Engineer: The target is a molybdate transport system regulatory protein from Paucidesulfovibrio, possibly one domain of it: MNEERTRLKMRMWLELKDEGALFGPGTMYMLQLIDELGSLNKAAAELGMSYRRAWGRLQEAETRIGRELVEHVRGRKGYRLTPFGREALEAWRRWQNEVEEFARQRARELFPEGLRPQT

The starting design is a 74-residue minibinder: EEEEDEDFEEFFESLAAYVKPFFEKFGSDNLRNRRNLEVFIFIQFSNDEGEILFEFLLYGDGDRKVFIEFFDED

The two are predicted to dock like this:
Amino acid sequence: MNEERTRLKMRMWLELKDEGALFGPGTMYMLQLIDELGSLNKAAAELGMSYRRAWGRLQEAETRIGRELVEHVRGRKGYRLTPFGREALEAWRRWQNEVEEFARQRARELFPEGLRPQT
Amino acid sequence: EEEEDEDFEEFFESLAAYVKPFFEKFGSDNLRNRRNLEVFIFIQFSNDEGEILFEFLLYGDGDRKVFIEFFDED
Repeated sequence: MNEERTRLKMRMWLELKDEGALFGPGTMYMLQLIDELGSLNKAAAELGMSYRRAWGRLQEAETRIGRELVEHVRGRKGYRLTPFGREALEAWRRWQNEVEEFARQRARELFPEGLRPQT
Repeated sequence: EEEEDEDFEEFFESLAAYVKPFFEKFGSDNLRNRRNLEVFIFIQFSNDEGEILFEFLLYGDGDRKVFIEFFDED
């Protein structure tokens, strides 16, 4: 096997025209951490930011989207993804993986040996 | 050299065609609320040393166009 020498990395995001980034890797990673850890406080710590800063970024994203991404867990101190937030995270990860794999496979088919991406 | 140019163009054209339904689906079904949404996809190819060989941006909205912009210099 000769010279599949490159790495492909991909990032996706949404913008509102004239307002800038709405939804992107940072927001998605925060949602993923909330889903895994059950806690915005723990997610913030993992990201190396204060709870207040993490909350502010999440609130801003929700305001721009017009939909809630997270909700309080009833009777507990914590957060979970809303149904919309979960659907958005899962759709995003799925589409990112599908587009990334297509791009990788086409590059292997079409690019010269030295530019073909690794699996 | 000419073959490489044609192969790169085929890569970008096929990728643009592949992502177009995602842009349409994303803009019409998800997160849509009568907003001017655009989807952006950034792709970067690097070598084993981490040097960026080339990178580009695809983006589009509900008009079914996909635009490609390059950031590498020659």

How does it sit?

Analyst: Its first strand pairs, backbone to backbone, with the target from Arg7 to Lys17. Its first helix lays mostly hydrophobic side chains along the target helix running through Trp92 and Leu110. These structures, and every verdict on a mutation's effect on binding, are computed rather than measured. Each candidate is compared with its parent, the best design so far.

Engineer: What does E10V/L37H/S46D do?

Analyst: Binder Glu10 forms a salt bridge with target Arg106 and touches target Leu110. Binder Leu37 rests on target Leu16, and binder Ser46 pairs with target Arg7. The modelled interaction stays about level. Val10 loses the bridge, His37 moves to target Leu14, and Asp46 adds a bridge to target Lys9, so losses and gains may cancel.

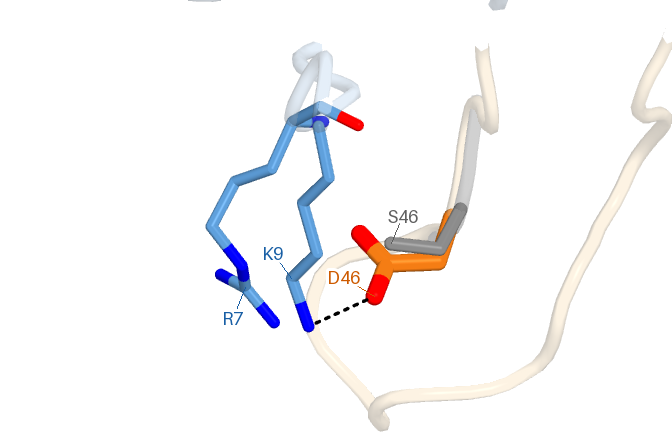
S46D beside target Arg7 and Lys9, with the old side chain gray, the new one orange and target residues blue. Dashes in these pictures mark polar contacts in a single prediction; a bond that most other predictions lack is treated as absent in the text.

Engineer: And E10R alone, reversing the charge that faces target Arg106?

Analyst: Predicted strength hardly changes. Arg10 loses the bridge and only grazes target Leu110, which suggests this salt bridge contributes little.

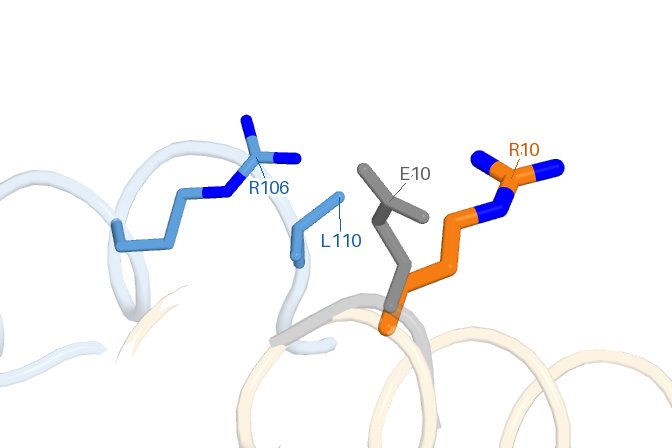
E10R with target Arg106 and Leu110.

Engineer: What about L15E?

Analyst: Binder Leu15 lies against target Phe102 and Ala103. The modelled interaction gets weaker. Glu15 finds no lasting contact and the binder shifts, probably because a carboxylate is costly to bury against this nonpolar patch.

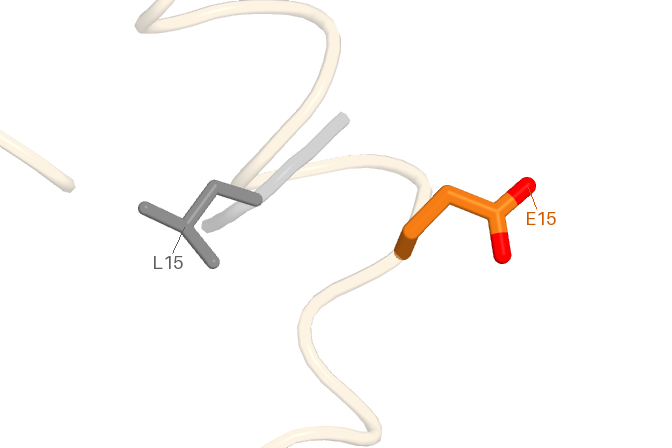
L15E, with the old binder laid onto the new pose.

Engineer: How does Y18K/F40Y/D48E fare?

Analyst: Binder Tyr18 touches target Val99 and Phe102, binder Phe40 covers target Trp13 and Glu15, and binder Asp48 hydrogen-bonds to target Gln118. The modelled interaction is much the same. Lys18 keeps only Phe102 and Glu48 loses the hydrogen bond, while Tyr40 preserves the ring's contacts, which may matter more.

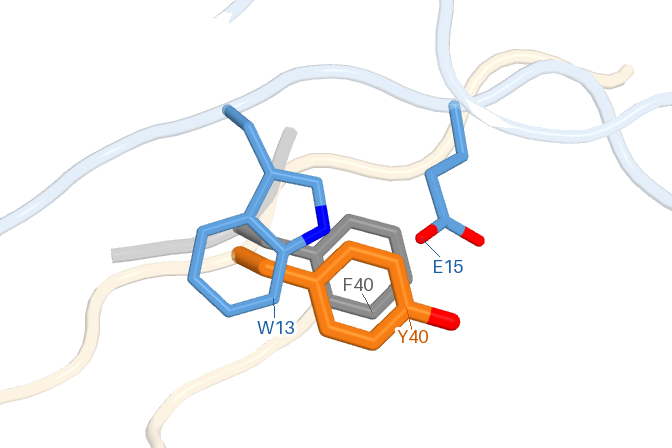
F40Y with target Trp13 and Glu15.

Engineer: What happens with N30I?

Analyst: Binder Asn30, at the end of the first helix, has no consistent target partner. The mutation makes the modelled interaction stronger, and this candidate becomes the parent. Ile30 nestles against target Phe84, Glu87, Ala88 and Ala91. A branched hydrocarbon likely suits this largely nonpolar surface better than an amide, extending the interface.

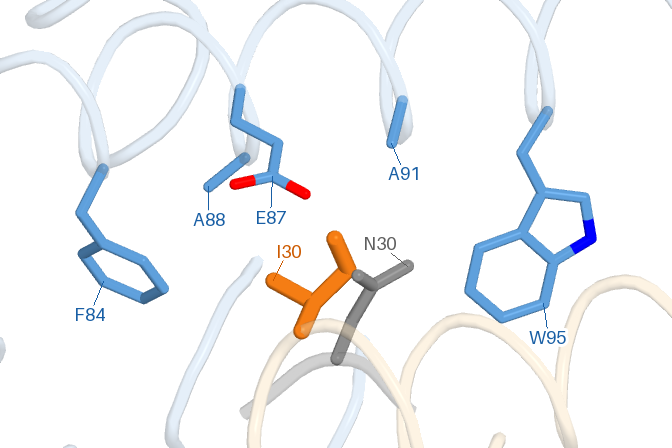
N30I with target Phe84, Glu87, Ala88 and Ala91.

Engineer: And D7L, where the aspartate touches target Leu110?

Analyst: There is no real change in the modelled interaction. Leu7 also reaches target Pro112, but binder Phe26 loses contact with target Trp95. Extra hydrophobic contact here seems to bring no net benefit.

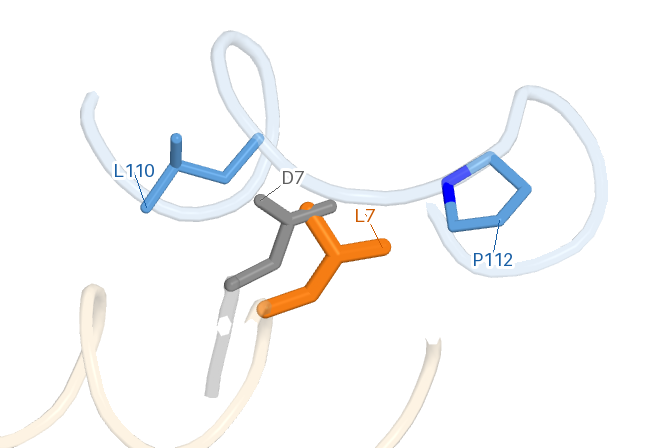
D7L with target Leu110 and Pro112.

Engineer: What comes of E4I/F11Y/F42I?

Analyst: Binder Glu4 touches target Pro112, binder Phe11 sits among target Ala103, Arg106, Ala107 and Phe111, and binder Phe42 leans on target Trp13. The modelled interaction gets stronger, and all three mutations carry forward. Tyr11 keeps the ring's contacts, adds target Leu110 and hydrogen-bonds to the backbone of target Ala103. Both isoleucines retain the old partners. The hydroxyl is a plausible contributor, though its effect is not isolated.

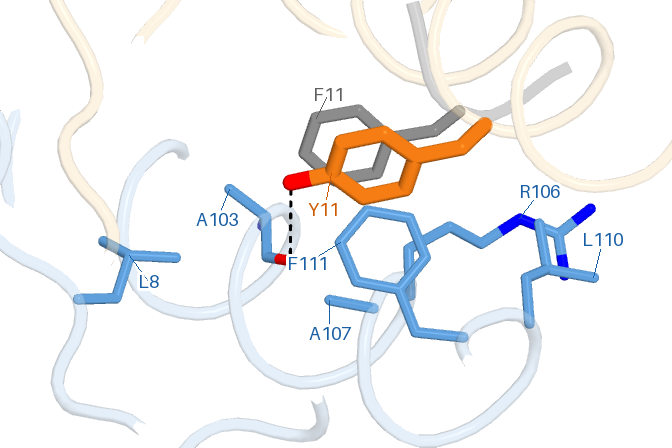
F11Y with target Ala103, Arg106, Ala107, Leu110 and Phe111.

Engineer: How about F23W/F45Y/F54W?

Analyst: Binder Phe23 touches target Leu14 and Trp95. Binder Phe45 sits among target Thr6, Leu8, Ala107, Phe111 and Pro117, and binder Phe54 meets target Phe111 and Leu115. The modelled interaction weakens. Trp23 loses Leu14, and both Tyr45 and Trp54 leave Phe111, although Trp54 gains a hydrogen bond to the backbone of target Arg116. The larger rings may fit these hydrophobic spaces poorly.

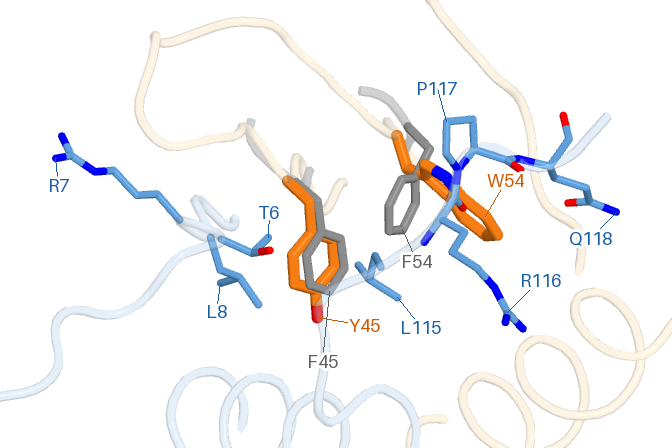
F45Y and F54W with target Leu8, Leu115, Arg116 and Pro117.

Engineer: What does Y11M/F40A/I42Q/F54W do?

Analyst: In the parent, Tyr11 bonds to target Ala103, Phe40 and Ile42 flank target Trp13, and Phe54 touches target Phe111 and Leu115. The modelled interaction becomes far weaker. Met11 loses the hydrogen bond and some packing, Ala40 no longer reaches target Glu15, and Trp54 has no stable partner. Gln42 adds a hydrogen bond to target Arg11, apparently too little to replace the lost aromatic packing.

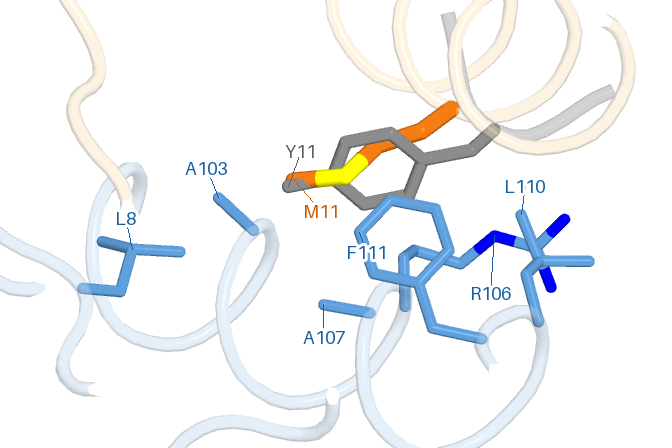
Y11M with target Ala103, Arg106, Ala107, Leu110 and Phe111.

Engineer: And I30P/E38Y/F40W/F45Y?

Analyst: Binder Ile30 covers the patch around target Ala88, and binder Glu38 lies by target Glu15 and Lys17. The two phenylalanines meet target Trp13 and Leu8, among others. This candidate's modelled interaction is much weaker. Pro30 nearly leaves its patch, Tyr38 removes a like-charge pairing, Trp40 hydrogen-bonds to Glu15, and Tyr45 loses target Thr6. Proline, which can distort a helix, is a likely culprit, but the four changed together.

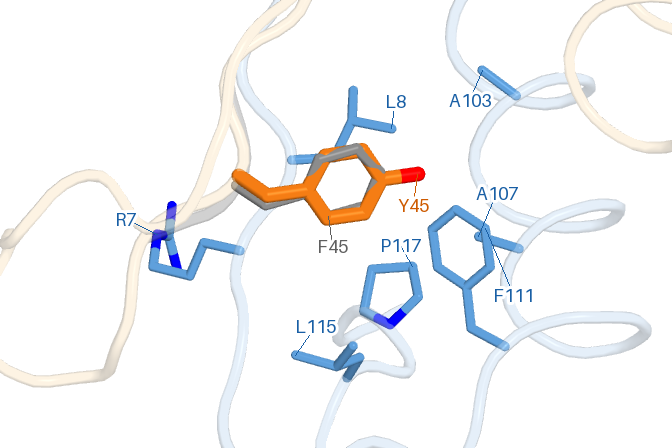
F45Y with target Leu8, Ala107, Phe111 and Pro117.

Engineer: What about D48E alone, at the loop residue bonded to target Gln118?

Analyst: The modelled interaction holds steady. Glu48 trades that bond for contact with target Arg5, so the bond appears dispensable.

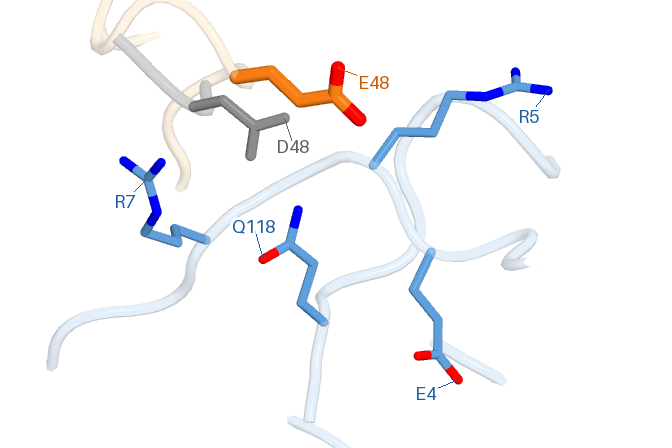
D48E with target Arg5, Arg7 and Gln118.

Engineer: How does R32L/R34M/F40Q/D48N compare?

Analyst: Binder Arg32 sits near the like charge of target Arg67, and binder Arg34 bonds to the backbone of target Arg64. Binder Phe40 and Asp48 meet target Trp13 and Gln118, respectively. The result is a weaker modelled interaction. Leu32 removes the charge pairing and Asn48 keeps its bond, but Met34 swaps its bond for contact with target Leu22, and Gln40's side chain leaves Trp13. Either loss could be responsible.

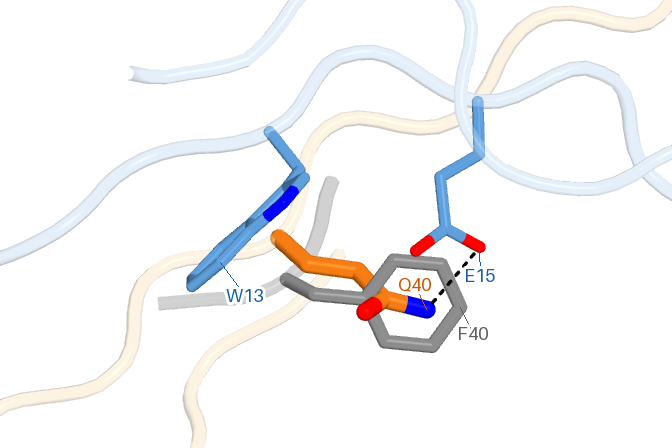
F40Q with target Trp13 and Glu15.

Engineer: What happens with F8M/E10A/S14W?

Analyst: Binder Phe8 touches target Phe111, while binder Glu10 and Ser14 both make polar contacts with target Arg106. The modelled interaction loses strength. Met8 keeps Phe111, Ala10 loses contact, and Trp14 spreads over target Phe102, Arg106 and Leu110. Losing the bridge alone was tolerated, but covering Arg106 while removing both its polar partners may be costly.

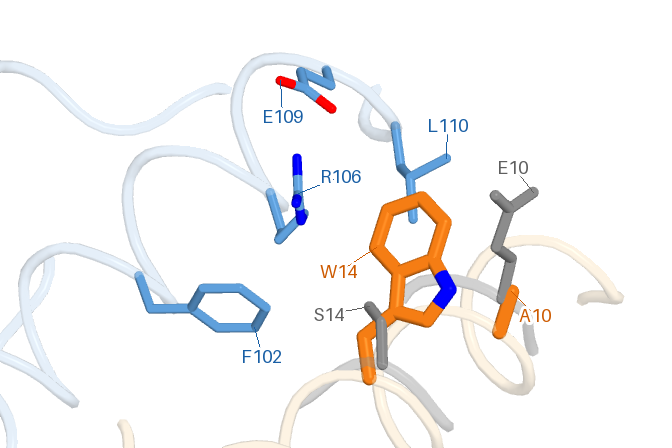
S14W and E10A with target Phe102, Arg106 and Leu110.

Engineer: And D7H/L15F/R35Y/Q44H?

Analyst: Binder Asp7 touches target Leu110, and binder Leu15 meets target Phe102 and Ala103. Binder Arg35 brushes target Leu16, while binder Gln44 pairs with target Lys9. The modelled interaction comes out weaker. His7 adds a bond to Leu110's backbone, Phe15 reaches target Val99, and His44 rests against Lys9. Tyr35 has no partner and binder Ile30 loses target Phe84, but the contacts do not clearly explain the decline.

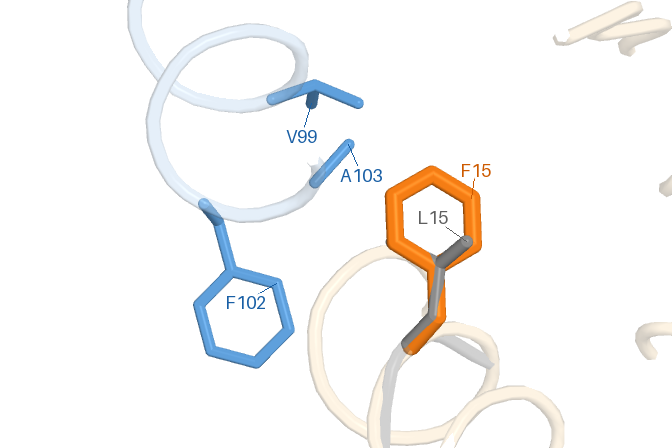
L15F with target Val99, Phe102 and Ala103.

Engineer: What comes of Y18K/F22L/R32P/S46V?

Analyst: Binder Tyr18 and Phe22 lie along the target helix around Val99. Binder Arg32 is near target Arg67, and binder Ser46 pairs with target Arg7. The modelled interaction grows stronger, making this the new parent. Lys18 and Leu22 give up Val99 but stay on the helix, Pro32 removes the like charge, and Val46 adds contact with target Lys9. Reduced repulsion and valine's preference for strands may both help, though neither is isolated.

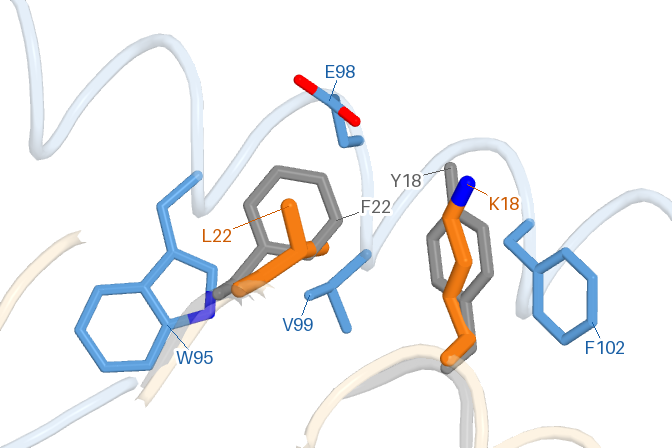
F22L and Y18K with target Trp95, Glu98, Val99 and Phe102.

Engineer: How about S14E/L31F/I43V/F45I?

Analyst: Binder Ser14 bonds to target Arg106, binder Leu31 touches target Phe23, and binder Ile43 and Phe45 both meet target Leu8. The modelled interaction is essentially unchanged. Glu14 forms a salt bridge with Arg106, Phe31 adds hydrophobic contacts, Val43 keeps its partners, and Ile45 trades target Thr6 and Ala107 for Leu115. Opposing effects may balance.

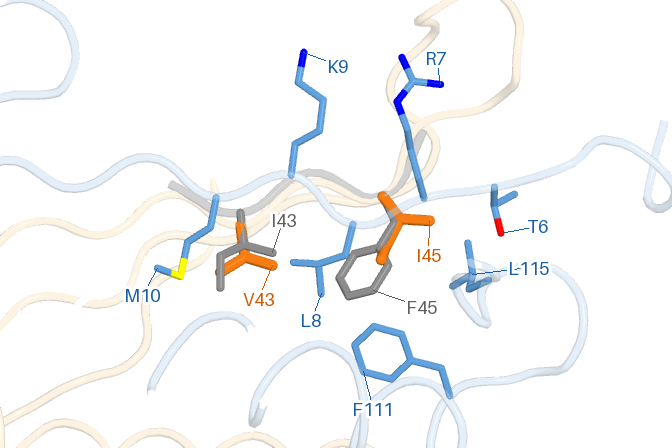
F45I and I43V with target Leu8, Met10, Phe111 and Leu115.

Engineer: What does F8Y/E10D/L31D/I42Y do?

Analyst: Binder Phe8 sits against target Phe111, Pro112 and Leu115. Binder Glu10, Leu31 and Ile42 meet target Arg106, Phe23 and Trp13, respectively. The modelled interaction weakens sharply. Tyr8 keeps only Phe111, Asp10 loses the salt bridge and Asp31 loses contact, while Tyr42 retains its partners. Adding polarity at two hydrophobic sites is a plausible cause.

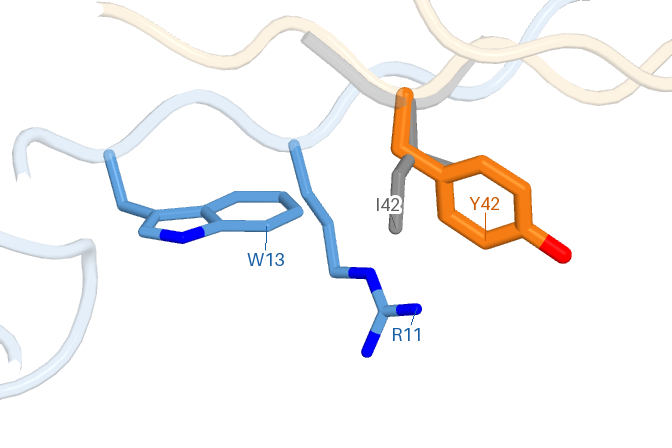
I42Y with target Arg11 and Trp13.

Engineer: And D48E on this parent?

Analyst: Binder Asp48 now only skims target Arg5 and Gln118. Predicted strength stays about where it was. Glu48 is just as loosely engaged, consistent with a peripheral position.

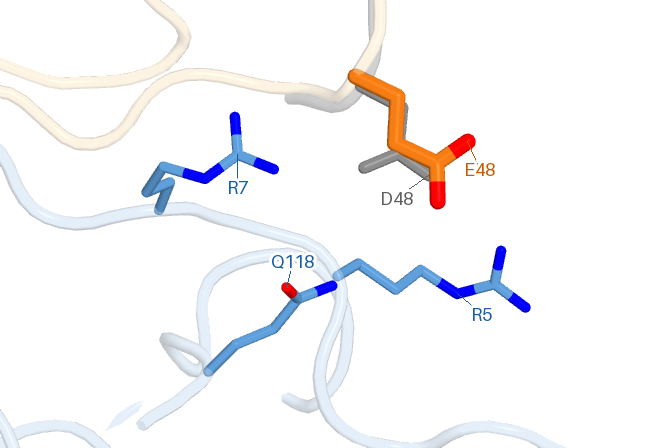
D48E with target Arg5, Arg7 and Gln118.

Engineer: What about L31F by itself, where the leucine touches target Phe23?

Analyst: The modelled interaction gets weaker. Phe31 adds target Leu14, Leu22 and Ile65, but binder Ile30 loses target Phe23. The ring may crowd its neighbor. The same trade appeared in the earlier candidate containing L31F, where the other mutations may have offset it.

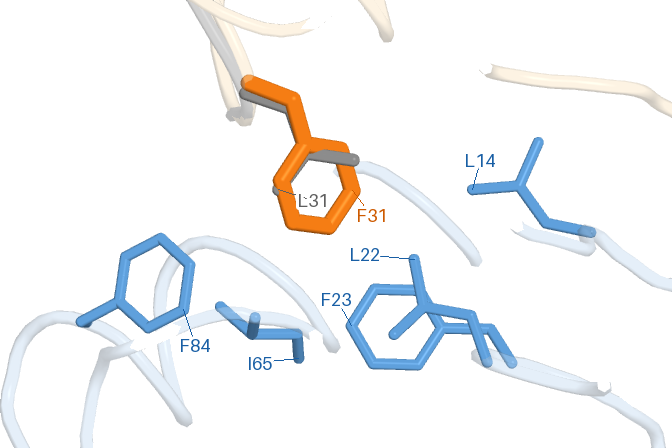
L31F with target Leu14, Leu22, Phe23 and Ile65.

Engineer: Which design is best overall?

Analyst: The one carrying E4I/F11Y/Y18K/F22L/N30I/R32P/F42I/S46V. Its modelled interaction is far stronger than the starting design's, and its interface is predicted with confidence. Its sequence is: EEEIDEDFEEYFESLAAKVKPLFEKFGSDILPNRRNLEVFIIIQFVNDEGEILFEFLLYGDGDRKVFIEFFDED

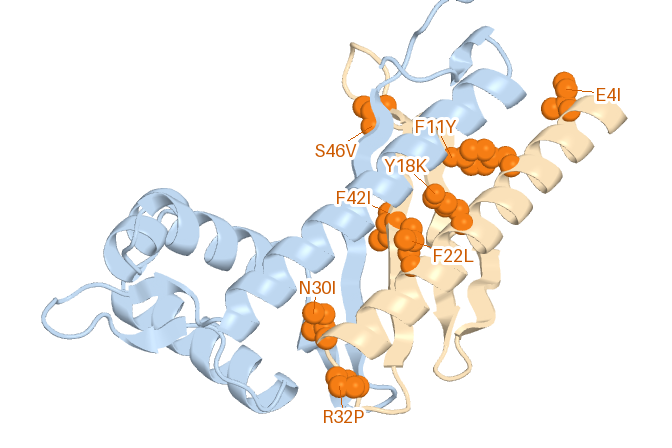
The final complex, with the target pale blue, the binder pale orange and side chains that differ from the start as orange spheres.

Engineer: So what does this target want from a binder?

Analyst: The predictions favor a strand paired along target Arg7 to Lys17, beside a helix with a hydrophobic face. The clearest evidence is for isoleucine at binder position 30, on the patch around target Ala88, and for leucine over glutamate at 15 and over phenylalanine at 31.

Grouped mutations suggest tyrosine at binder position 11, bonded to target Ala103, and phenylalanines at 8, 45 and 54 around target Phe111, though isoleucine at 45 was tolerated in combination. They also point to an aromatic ring at binder position 40 over target Trp13, branched side chains at 42 and 46, and a polar partner for target Arg106. Binder positions 7, 10 and 48 tolerate some change.

The predictions disfavor charge on the hydrophobic face and, less certainly, proline at binder position 30 or larger rings at 45 and 54. Added bulk can bring more contacts and still weaken the modelled interaction, so a new side chain should leave its neighbors' packing intact.